# Editing a nanobody against auxilin

The target is the phosphatase tensin-type domain of bovine auxilin.

Target sequence: SVTSYTKGDLDFTYVTSRIIVMSFPLDSVDIGFRNQVDDIRSFLDSRHLDHYTVYNLSPKSYRTAKFHSRVSECSWPIRQAPSLHNLFAVCRNMYNWLLQNPKNVCVVHCLDGRAASSILVGAMFIFCNLYSTPGPAVRLLYAKRPGIGLSPSHRRYLGYMCDLLADK

Starting nanobody, numbered sequentially along the chain: QLQLVESGGGLVQPGGSLRLSCEASGSISSRYTMAWYRQAPGKQRELVAWIMGGSGTSYADSVKGRFTISRDNAKNTVYLQMNSLRPEDTAIYYCAAHGFVDAELIYHWGKGTPVTVSS

Modelled complex:
């Protein structure tokens, strides 16, 4: 039989010009998988050389040298929301990175590309005061990645983040 | 449109203190994150500290425990209290305001105030 090889399209979305969400980058030579690490690295280096940090929200690791060791290992529990403390800490780290240089971008992924990344990006919109309530933050996120399924509990969780920031 | 004017810089001995002020020409509403940056000769501008409209703050590791950022929105003023100053703190210090236009982070910069830490 004949084996053929094709590069898949990247599952990679600019939610803002400086916040990117993507599917888990596979460290594999297998053809046909979306978001192979080498393809993601090539894209990021072509557009954002020396100006990106990858935030790995999953408990699963890969060889971080592929991203020039600019990977923050957050290791959130699978299928659970992070603590508000951890969510706040990651938001602070991302914001620090964004403020250090106008060229800097944050690249966020989790294991399945759905709930954890969505919670973090929604929290970032609230944290950096783009929005003061969860509704508009969720609407912007859905506009950019329509396949994201945020539950009512996820929306309530973002509300807790708003309450924390409002309480000083 | 928003203009920022820094003051309070000068010459100080190691171990000394200075308080920098940044006065804005317009309202620095709760929507702006205010920040201090510094640039030493021959180096890139670096973030020193920021303060959100609420109480959130952050500091560069090199200044933690020595510098304190604060803001007074009623006076449209941001402060940087610098204690236990070291020669490596010598730089031009810039005030900045960070806001959003159409979900994009924008920067407003002050003109800078020089700080020299030298015996």
């Amino acid at each position: 039989s004949v084996t053929s090889y094709t590069k898949g399209d990247l599952d990679f979305t600019y939610v803002t010009s400086r916040i990117i969400v993507m599917s888990f980058p596979l460290d594999s030579v297998d053809i046909g998988f979306r978001n192979q690490v080498d393809d993601i690295r090539s894209f990021l280096d072509s557009r954002h050389l020396d100006h990106y940090t990858v935030y790995n929200l999953s408990p699963k690791s890969y060889r971080t040298a592929k991203f020039h060791s600019r990977v923050s290992e957050c290791s959130w529990p699978i299928r659970q929301a992070p603590s508000l403390h951890n969510l706040f800490a990651v938001c602070r780290n991302m914001y620090n990175w964004l403020l250090q240089n106008p060229k800097n971008v944050c690249v966020v992924h989790c294991l399945d590309g759905r709930a954890a990344s969505s919670i973090l990006v929604g929290a970032m919109f609230i944290f950096c005061n783009l929005y003061s309530t969860p509704g508009p933050a969720v609407r912007l996120l859905y506009a950019k990645r329509p396949g994201i399924g945020l539950s009512p509990s996820h929306r309530r969780y973002l509300g807790y983040m708003c309450d924390l920031l409002a309480d000083k | 449109q928003l203009q920022l004017v820094e003051s309070g810089g000068g010459l100080v001995q190691p171990g000394g203190s200075l308080r920098l002020s940044c006065e804005a020409s317009g309202s620095i509403s709760s929507r702006y994150t205010m920040a201090w940056y510094r640039q030493a000769p021959g180096k890139q501008r670096e973030l020193v500290a920021w303060i959100m409209g609420g109480s959130g703050t952050s500091y560069a590791d090199s200044v933690k425990g020595r510098f304190t950022i604060s803001r007074d929105n009623a006076k449209n003023t941001v402060y940087l209290q610098m204690n236990s100053l070291r020669p490596e703190d010598t730089a031009i210090y810039y005030c900045a305001a960070h806001g959003f236009v159409d979900a994009e982070l924008i920067y407003h910069w002050g003109k800078g105030t020089p700080v020299t830490v030298s015996s």

All structures and binding effects described here are computed predictions, and none has been measured.

## Mutant 1

What does S55G/Y107W do to the starting nanobody?

Prediction: Modelled binding is about the same, so the starting design stays. In CDR2, glycine gives up a hydrogen bond to the backbone of target K168. In CDR3, tryptophan trades tyrosine's hydrogen bonds to target R18 and L98 for packing against L99 and N101, while keeping P102. Gains and losses may cancel.

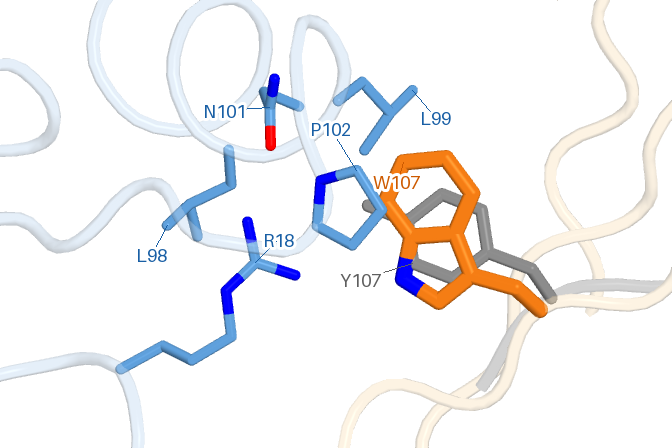
Y107W is shown with the old side chain gray, the new one orange, and target R18, L98, L99, N101 and P102 blue. Here and below, any dashes link polar atoms that lie close in one sampled model; a bond that most other predictions lack is treated as absent in the text.

## Mutant 2

How does M52L fare?

Prediction: Predicted binding is far weaker, and the edit is dropped. The CDR2 methionine rests against target Y95, F127 and C128. Leucine is also hydrophobic, but its branched shape may fit poorly in this version of the binder. No reliable complex emerges to confirm that.

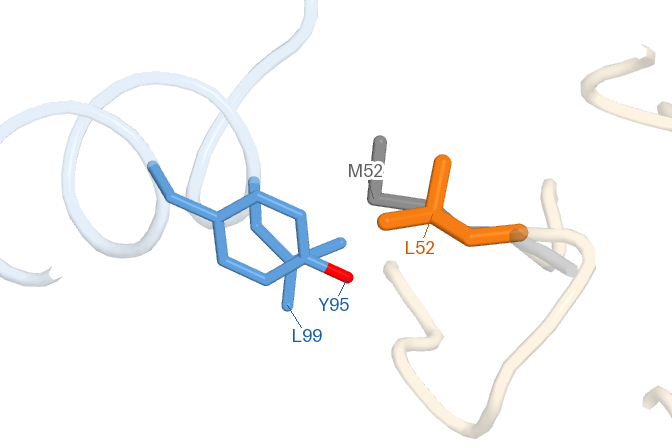
M52L appears near target Y95 and L99, with the old binder overlaid on the new pose.

## Mutant 3

What follows from S30N/S55G?

Prediction: The modelled interaction hardly changes, and neither edit is kept. CDR1 position 30 hydrogen-bonds to target N129 through its own backbone, which asparagine can do as well as serine. G55 again loses the bond to target K168, suggesting that it is dispensable.

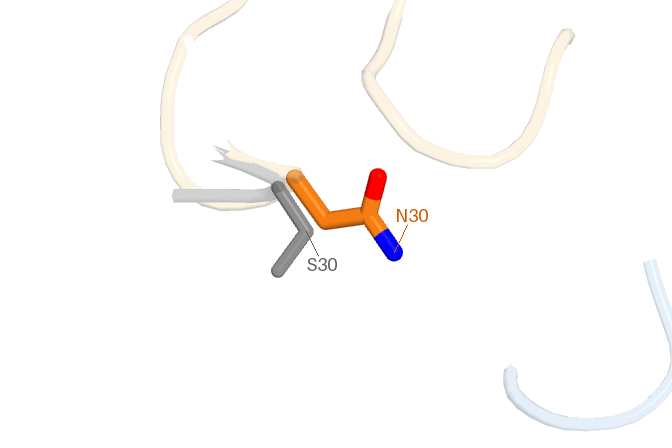
S30N is shown with no target residue close enough to draw.

## Mutant 4

What is the effect of M52W/Y107H?

Prediction: The pair is expected to hurt binding greatly and is discarded. Tryptophan may crowd target Y95, F127 and C128, while the shorter histidine may miss target R18. The binder cannot be placed reliably, and neither edit can be blamed alone.

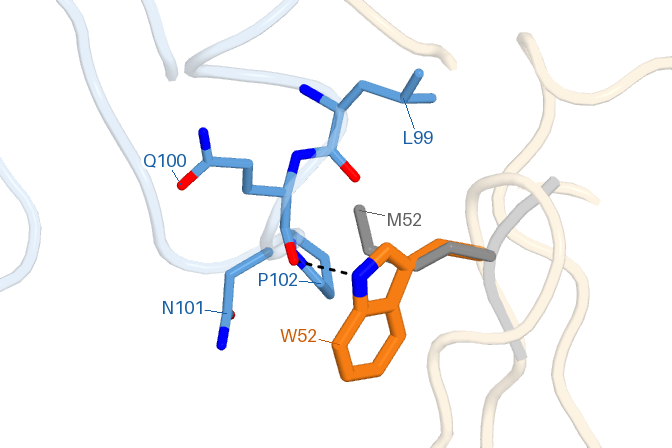
M52W appears near target L99, Q100, N101 and P102, with the old binder overlaid on the new pose.

## Mutant 5

How does binding respond to E104D?

Prediction: This edit is predicted to diminish binding sharply, so E104 stays. The CDR3 glutamate hydrogen-bonds to the side chain and backbone of target S17. Aspartate has the same charge but is a carbon shorter, so reach may matter, although the mutant has no dependable structure to show it.

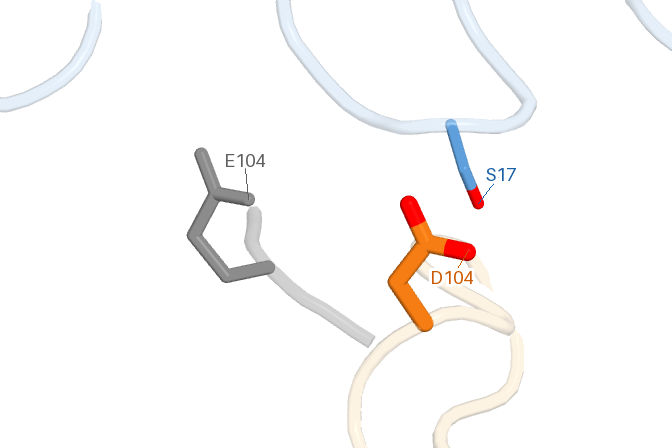
E104D appears near target S17, with the old binder overlaid on the new pose.

## Mutant 6

What happens with S58N?

Prediction: Predicted binding is slightly stronger, making this the best design so far. The CDR2 serine hydrogen-bonds to target N96, whereas asparagine bonds to both R92 and N96. Its longer amide side chain seems suited to bridging these residues, a helical turn apart. Binder W50 also settles against target R92.

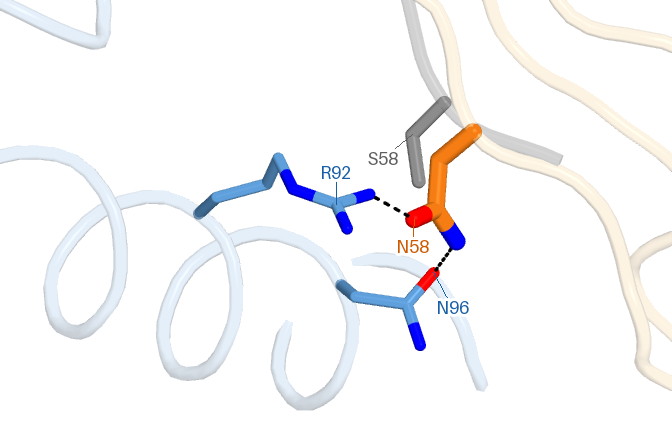
S58N is shown with target R92 and N96.

## Mutant 7

What does N58W/D102R do?

Prediction: The modelled interaction gets weaker, and the pair is dropped. Tryptophan lies against target N96 but loses asparagine's hydrogen bonds to R92 and N96. CDR3 position 102 has no lasting contact before or after. The lost bonds are a plausible cause, though the charge reversal could contribute.

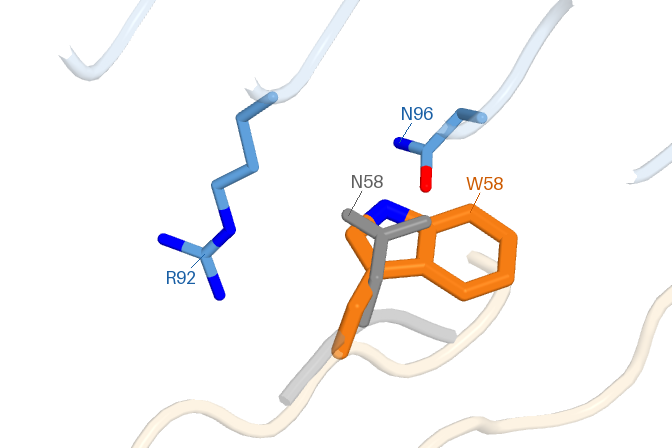
N58W is shown with target R92 and N96.

## Mutant 8

How does N58Y/L105Y compare with the best design so far?

Prediction: Predicted binding is much weaker, so neither edit is kept. Bulky rings replace the amide bridging target R92 and N96 and a CDR3 leucine that grazes target R18, L98 and L99. Either might fit badly, but the binder's placement is too uncertain to tell.

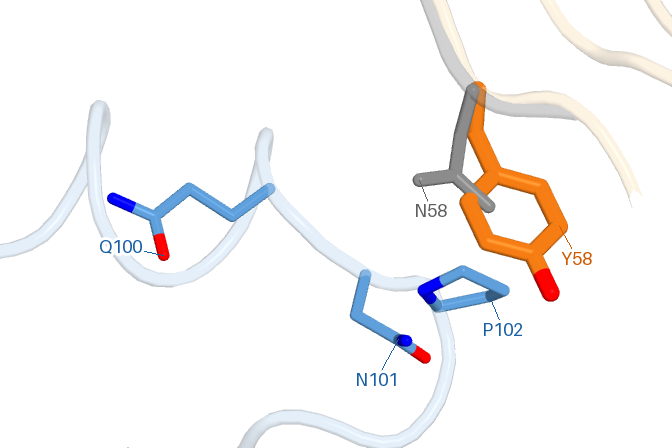
N58Y appears near target Q100, N101 and P102, with the old binder overlaid on the new pose.

## Mutant 9

What comes of A103L/E104D?

Prediction: These edits are expected to hurt binding severely and are set aside. The binder docks differently: position 103 leaves the edge of target T16 and L130 for S17, R18 and P102, and D104 loses the hydrogen bond to target S17. Given mutant 5, E104D could suffice to explain the decline.

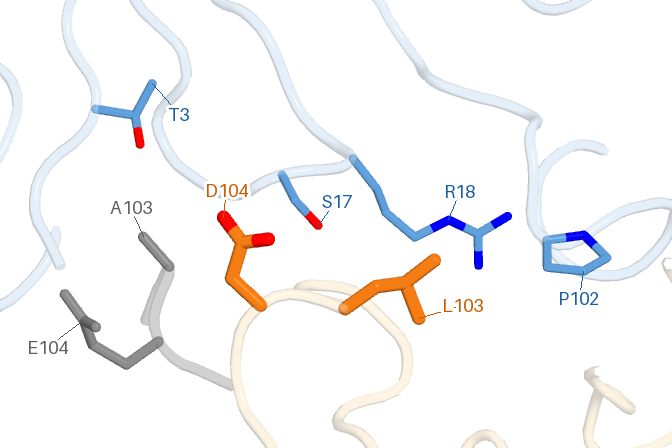
A103L/E104D appears near target T3, S17, R18 and P102, with the old binder overlaid on the new pose.

## Mutant 10

What is the effect of T33I/V101W?

Prediction: The modelled interaction gets far weaker, and both edits are dropped. In CDR1, isoleucine lacks threonine's hydroxyl and loses its hydrogen bond and packing with target Y95. In CDR3, W101 gains hydrophobic partners that valine lacks, including target I19, M124 and F125, but the binder sits differently. Extensive local packing need not mean a better interface.

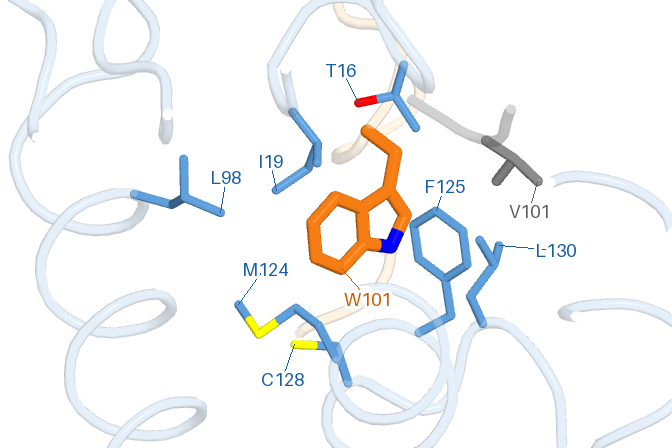
V101W appears near target T16, I19, L98, M124, F125, C128 and L130, with the old binder overlaid on the new pose.

## Mutant 11

How does R31K/E104D fare?

Prediction: The pair is predicted to diminish binding greatly and is not kept. In an altered pose, CDR1 position 31 shifts its hydrogen bond from the backbone of target N129 to that of F127, while binder D104 only brushes target S17. The shortened acid is again the likely cause.

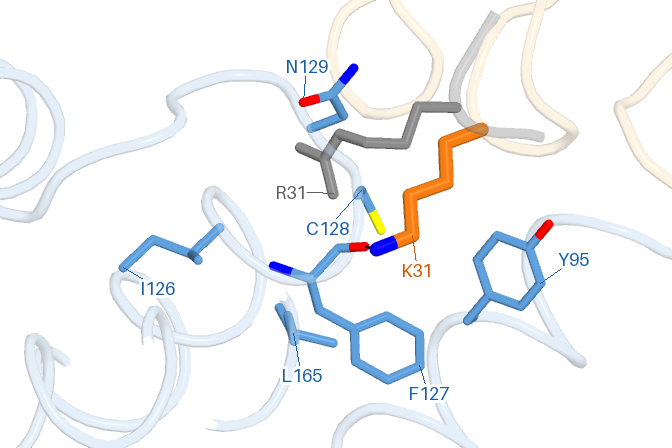
R31K appears near target Y95, I126, F127, C128, N129 and L165, with the old binder overlaid on the new pose.

## Mutant 12

What happens with G54N/Y107W?

Prediction: The pair is predicted to boost binding and joins S58N in the best design so far. In CDR2, N54 rests against target K168, which glycine hardly reaches. Binder W107 exchanges a hydrogen bond to target R18 for broader packing across L99, N101 and P102. Y107W brings no net gain in mutant 1, so N54 or the combination may matter, but neither edit is isolated.

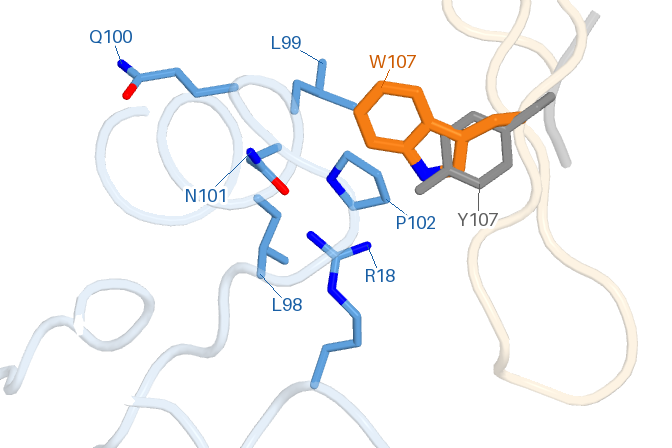
Y107W is shown with target R18, L98, L99, Q100, N101 and P102.

## Mutant 13

What does G56I/F100W do?

Prediction: These edits are expected to help binding slightly, and both are carried forward. In CDR2, isoleucine reaches hydrophobic target F88 and F127, where glycine makes no lasting contact. In CDR3, tryptophan keeps phenylalanine's packing against target C128 and L130 and adds a hydrogen bond to the C128 backbone, plausibly through its ring NH. Either could supply the gain.

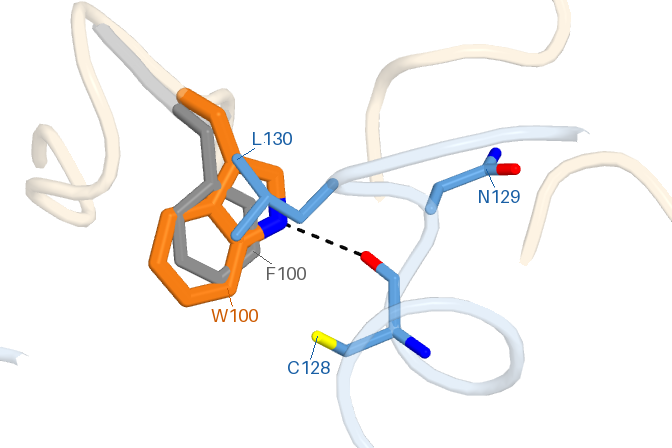
F100W is shown with target C128, N129 and L130.

## Mutant 14

How does M52L fare in the best design so far?

Prediction: Predicted binding is essentially unchanged, and M52 stays. Leucine keeps target Y95 and F127 but loses C128, while binder T57 and N58 lose their hydrogen bonds to target R92. The contrast with mutant 2 suggests that the edits adopted since then make the interface more tolerant.

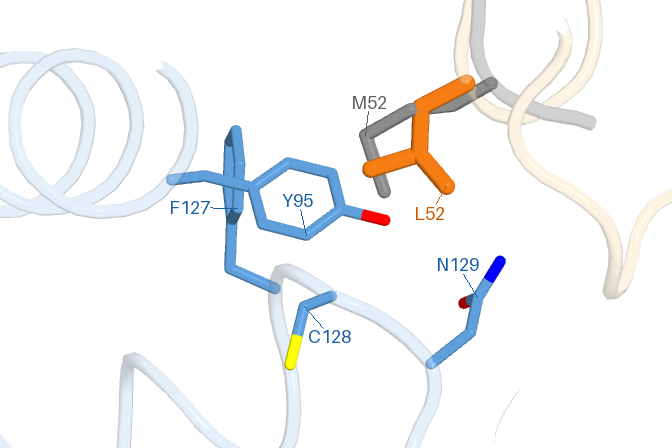
M52L is shown with target Y95, F127, C128 and N129.

## Mutant 15

What follows from N54Y/L105Q?

Prediction: Predicted binding is weaker, so the pair is dropped. Binder N54 hydrogen-bonds to the backbone of target L165 in the best design so far, whereas tyrosine merely skims K168. Binder Q105 gains bonds to target R18 and P102, but others to target R92 and S17 disappear. The losses may outweigh the gains.

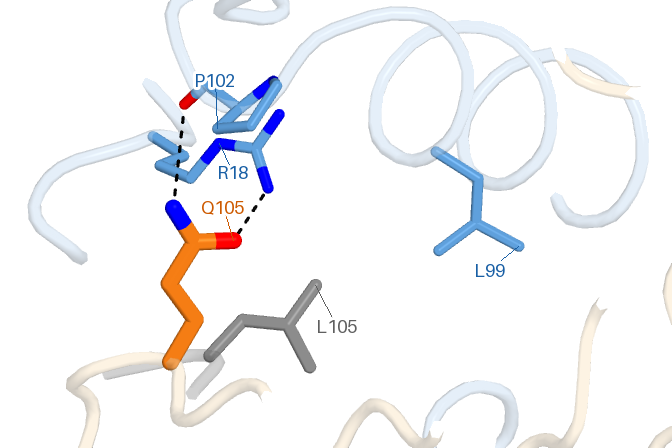
L105Q is shown with target R18, L99 and P102.

## Mutant 16

How does binding respond to S30A/W100L?

Prediction: The modelled interaction gets slightly weaker, and neither edit is kept. Binder A30 retains its backbone bond to target N129. Binder L100 still meets target C128 and L130, but its side chain cannot donate a hydrogen bond to C128, which may explain the small cost.

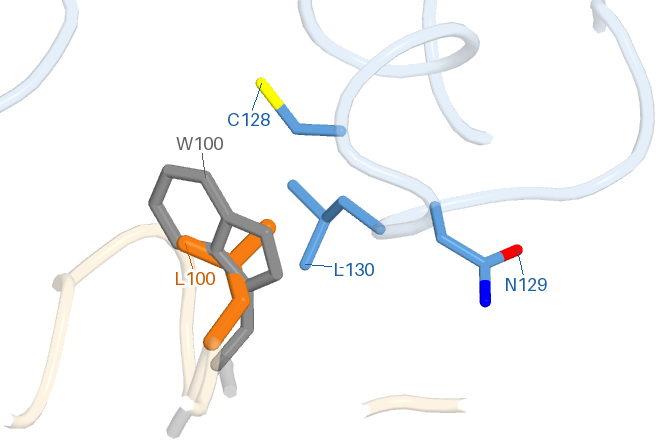
W100L is shown with target C128, N129 and L130.

## Mutant 17

What does A103L do alone?

Prediction: Modelled binding holds about level, so A103 stays. Leucine extends the packing from target T16 to L130 and L140, while binder S30 and M52 lose contact with target N129 and C128, respectively. This tolerance supports E104D as the main liability in mutant 9.

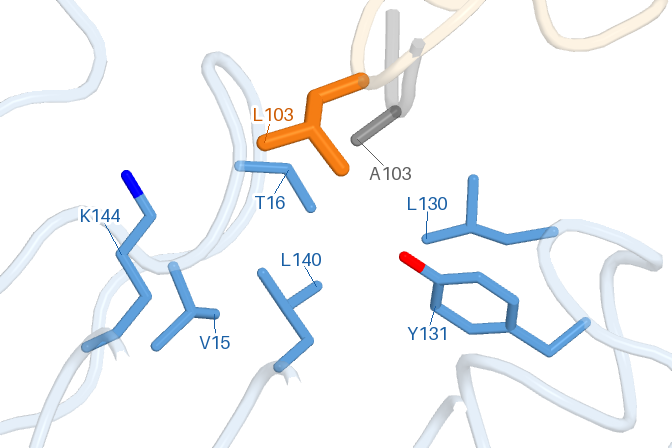
A103L is shown with target V15, T16, L130, Y131, L140 and K144.

## Mutant 18

What comes of A103N?

Prediction: Little change in binding is expected, and the edit is not adopted. Position 103 trades packing against target T16 for a backbone hydrogen bond to S17, while binder E104 loses its own bond to that serine. One link may substitute for the other.

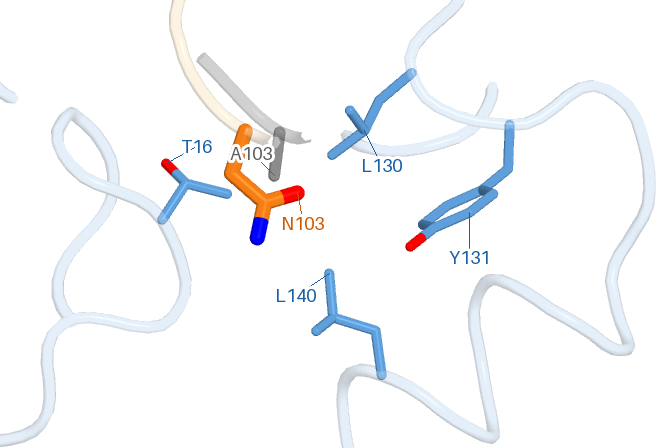
A103N is shown with target T16, L130, Y131 and L140.

## Mutant 19

What is the effect of M52F/W107F?

Prediction: The pair is predicted to diminish binding and is discarded. Binder F52 leaves target Y95, F127 and C128 for N129, perhaps because a rigid ring cannot fit where methionine does. The smaller F107 keeps target L99 and P102 but loses N101. Hydrogen bonds to target R92 also vanish, and the edits' effects cannot be separated.

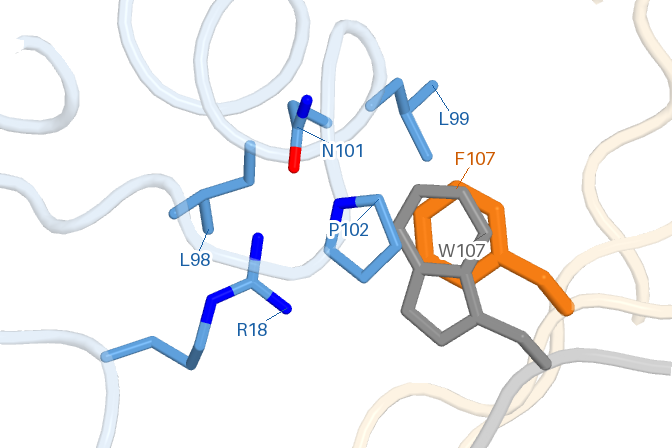
W107F is shown with target R18, L98, L99, N101 and P102.

## What this target wants from a binder

The best design overall is mutant 13, carrying G54N/G56I/S58N/F100W/Y107W. Its predicted binding is far stronger than the starting design's, and its interface is modelled with confidence.

Final sequence: QLQLVESGGGLVQPGGSLRLSCEASGSISSRYTMAWYRQAPGKQRELVAWIMGNSITNYADSVKGRFTISRDNAKNTVYLQMNSLRPEDTAIYYCAAHGWVDAELIWHWGKGTPVTVSS

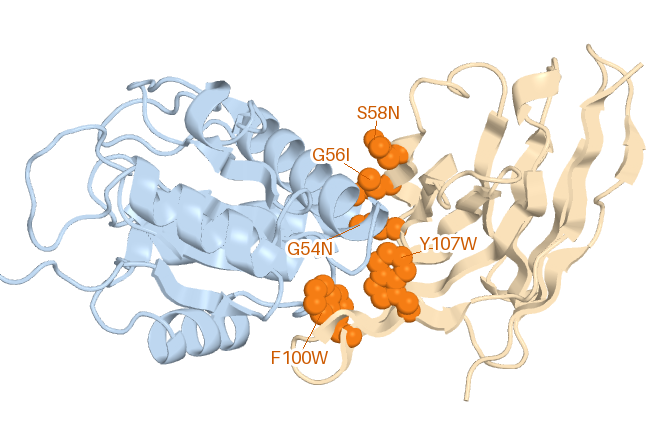
The whole complex shows the target in pale blue, the binder in pale orange and the side chains that differ from the start as orange spheres.

The predictions favor hydrophobic cover over the target's helical surface at F88, Y95, L99, F127 and C128, supplied by binder L47, W50, M52 and I56, with H98 alongside. Flexible methionine is the safest choice tested at 52. Tryptophan suits binder positions 100 and 107, where broad rings reach target loop residues L130, N101 and P102, although both arrive with other edits.

Around this core, the predictions favor polar side chains of suitable reach. Binder T33 bonds to target Y95, Y37 to the L99 backbone, N54 to the L165 backbone, N58 to R92 and N96, and E104 to S17. Binder positions 30, 55 and 103 can tolerate change, without evident benefit.

The predictions argue most clearly against shortening E104 to aspartate. Aromatic rings at binder positions 52, 54 and 58 also look unfavorable, as does T33I/V101W, though that evidence comes only from paired edits.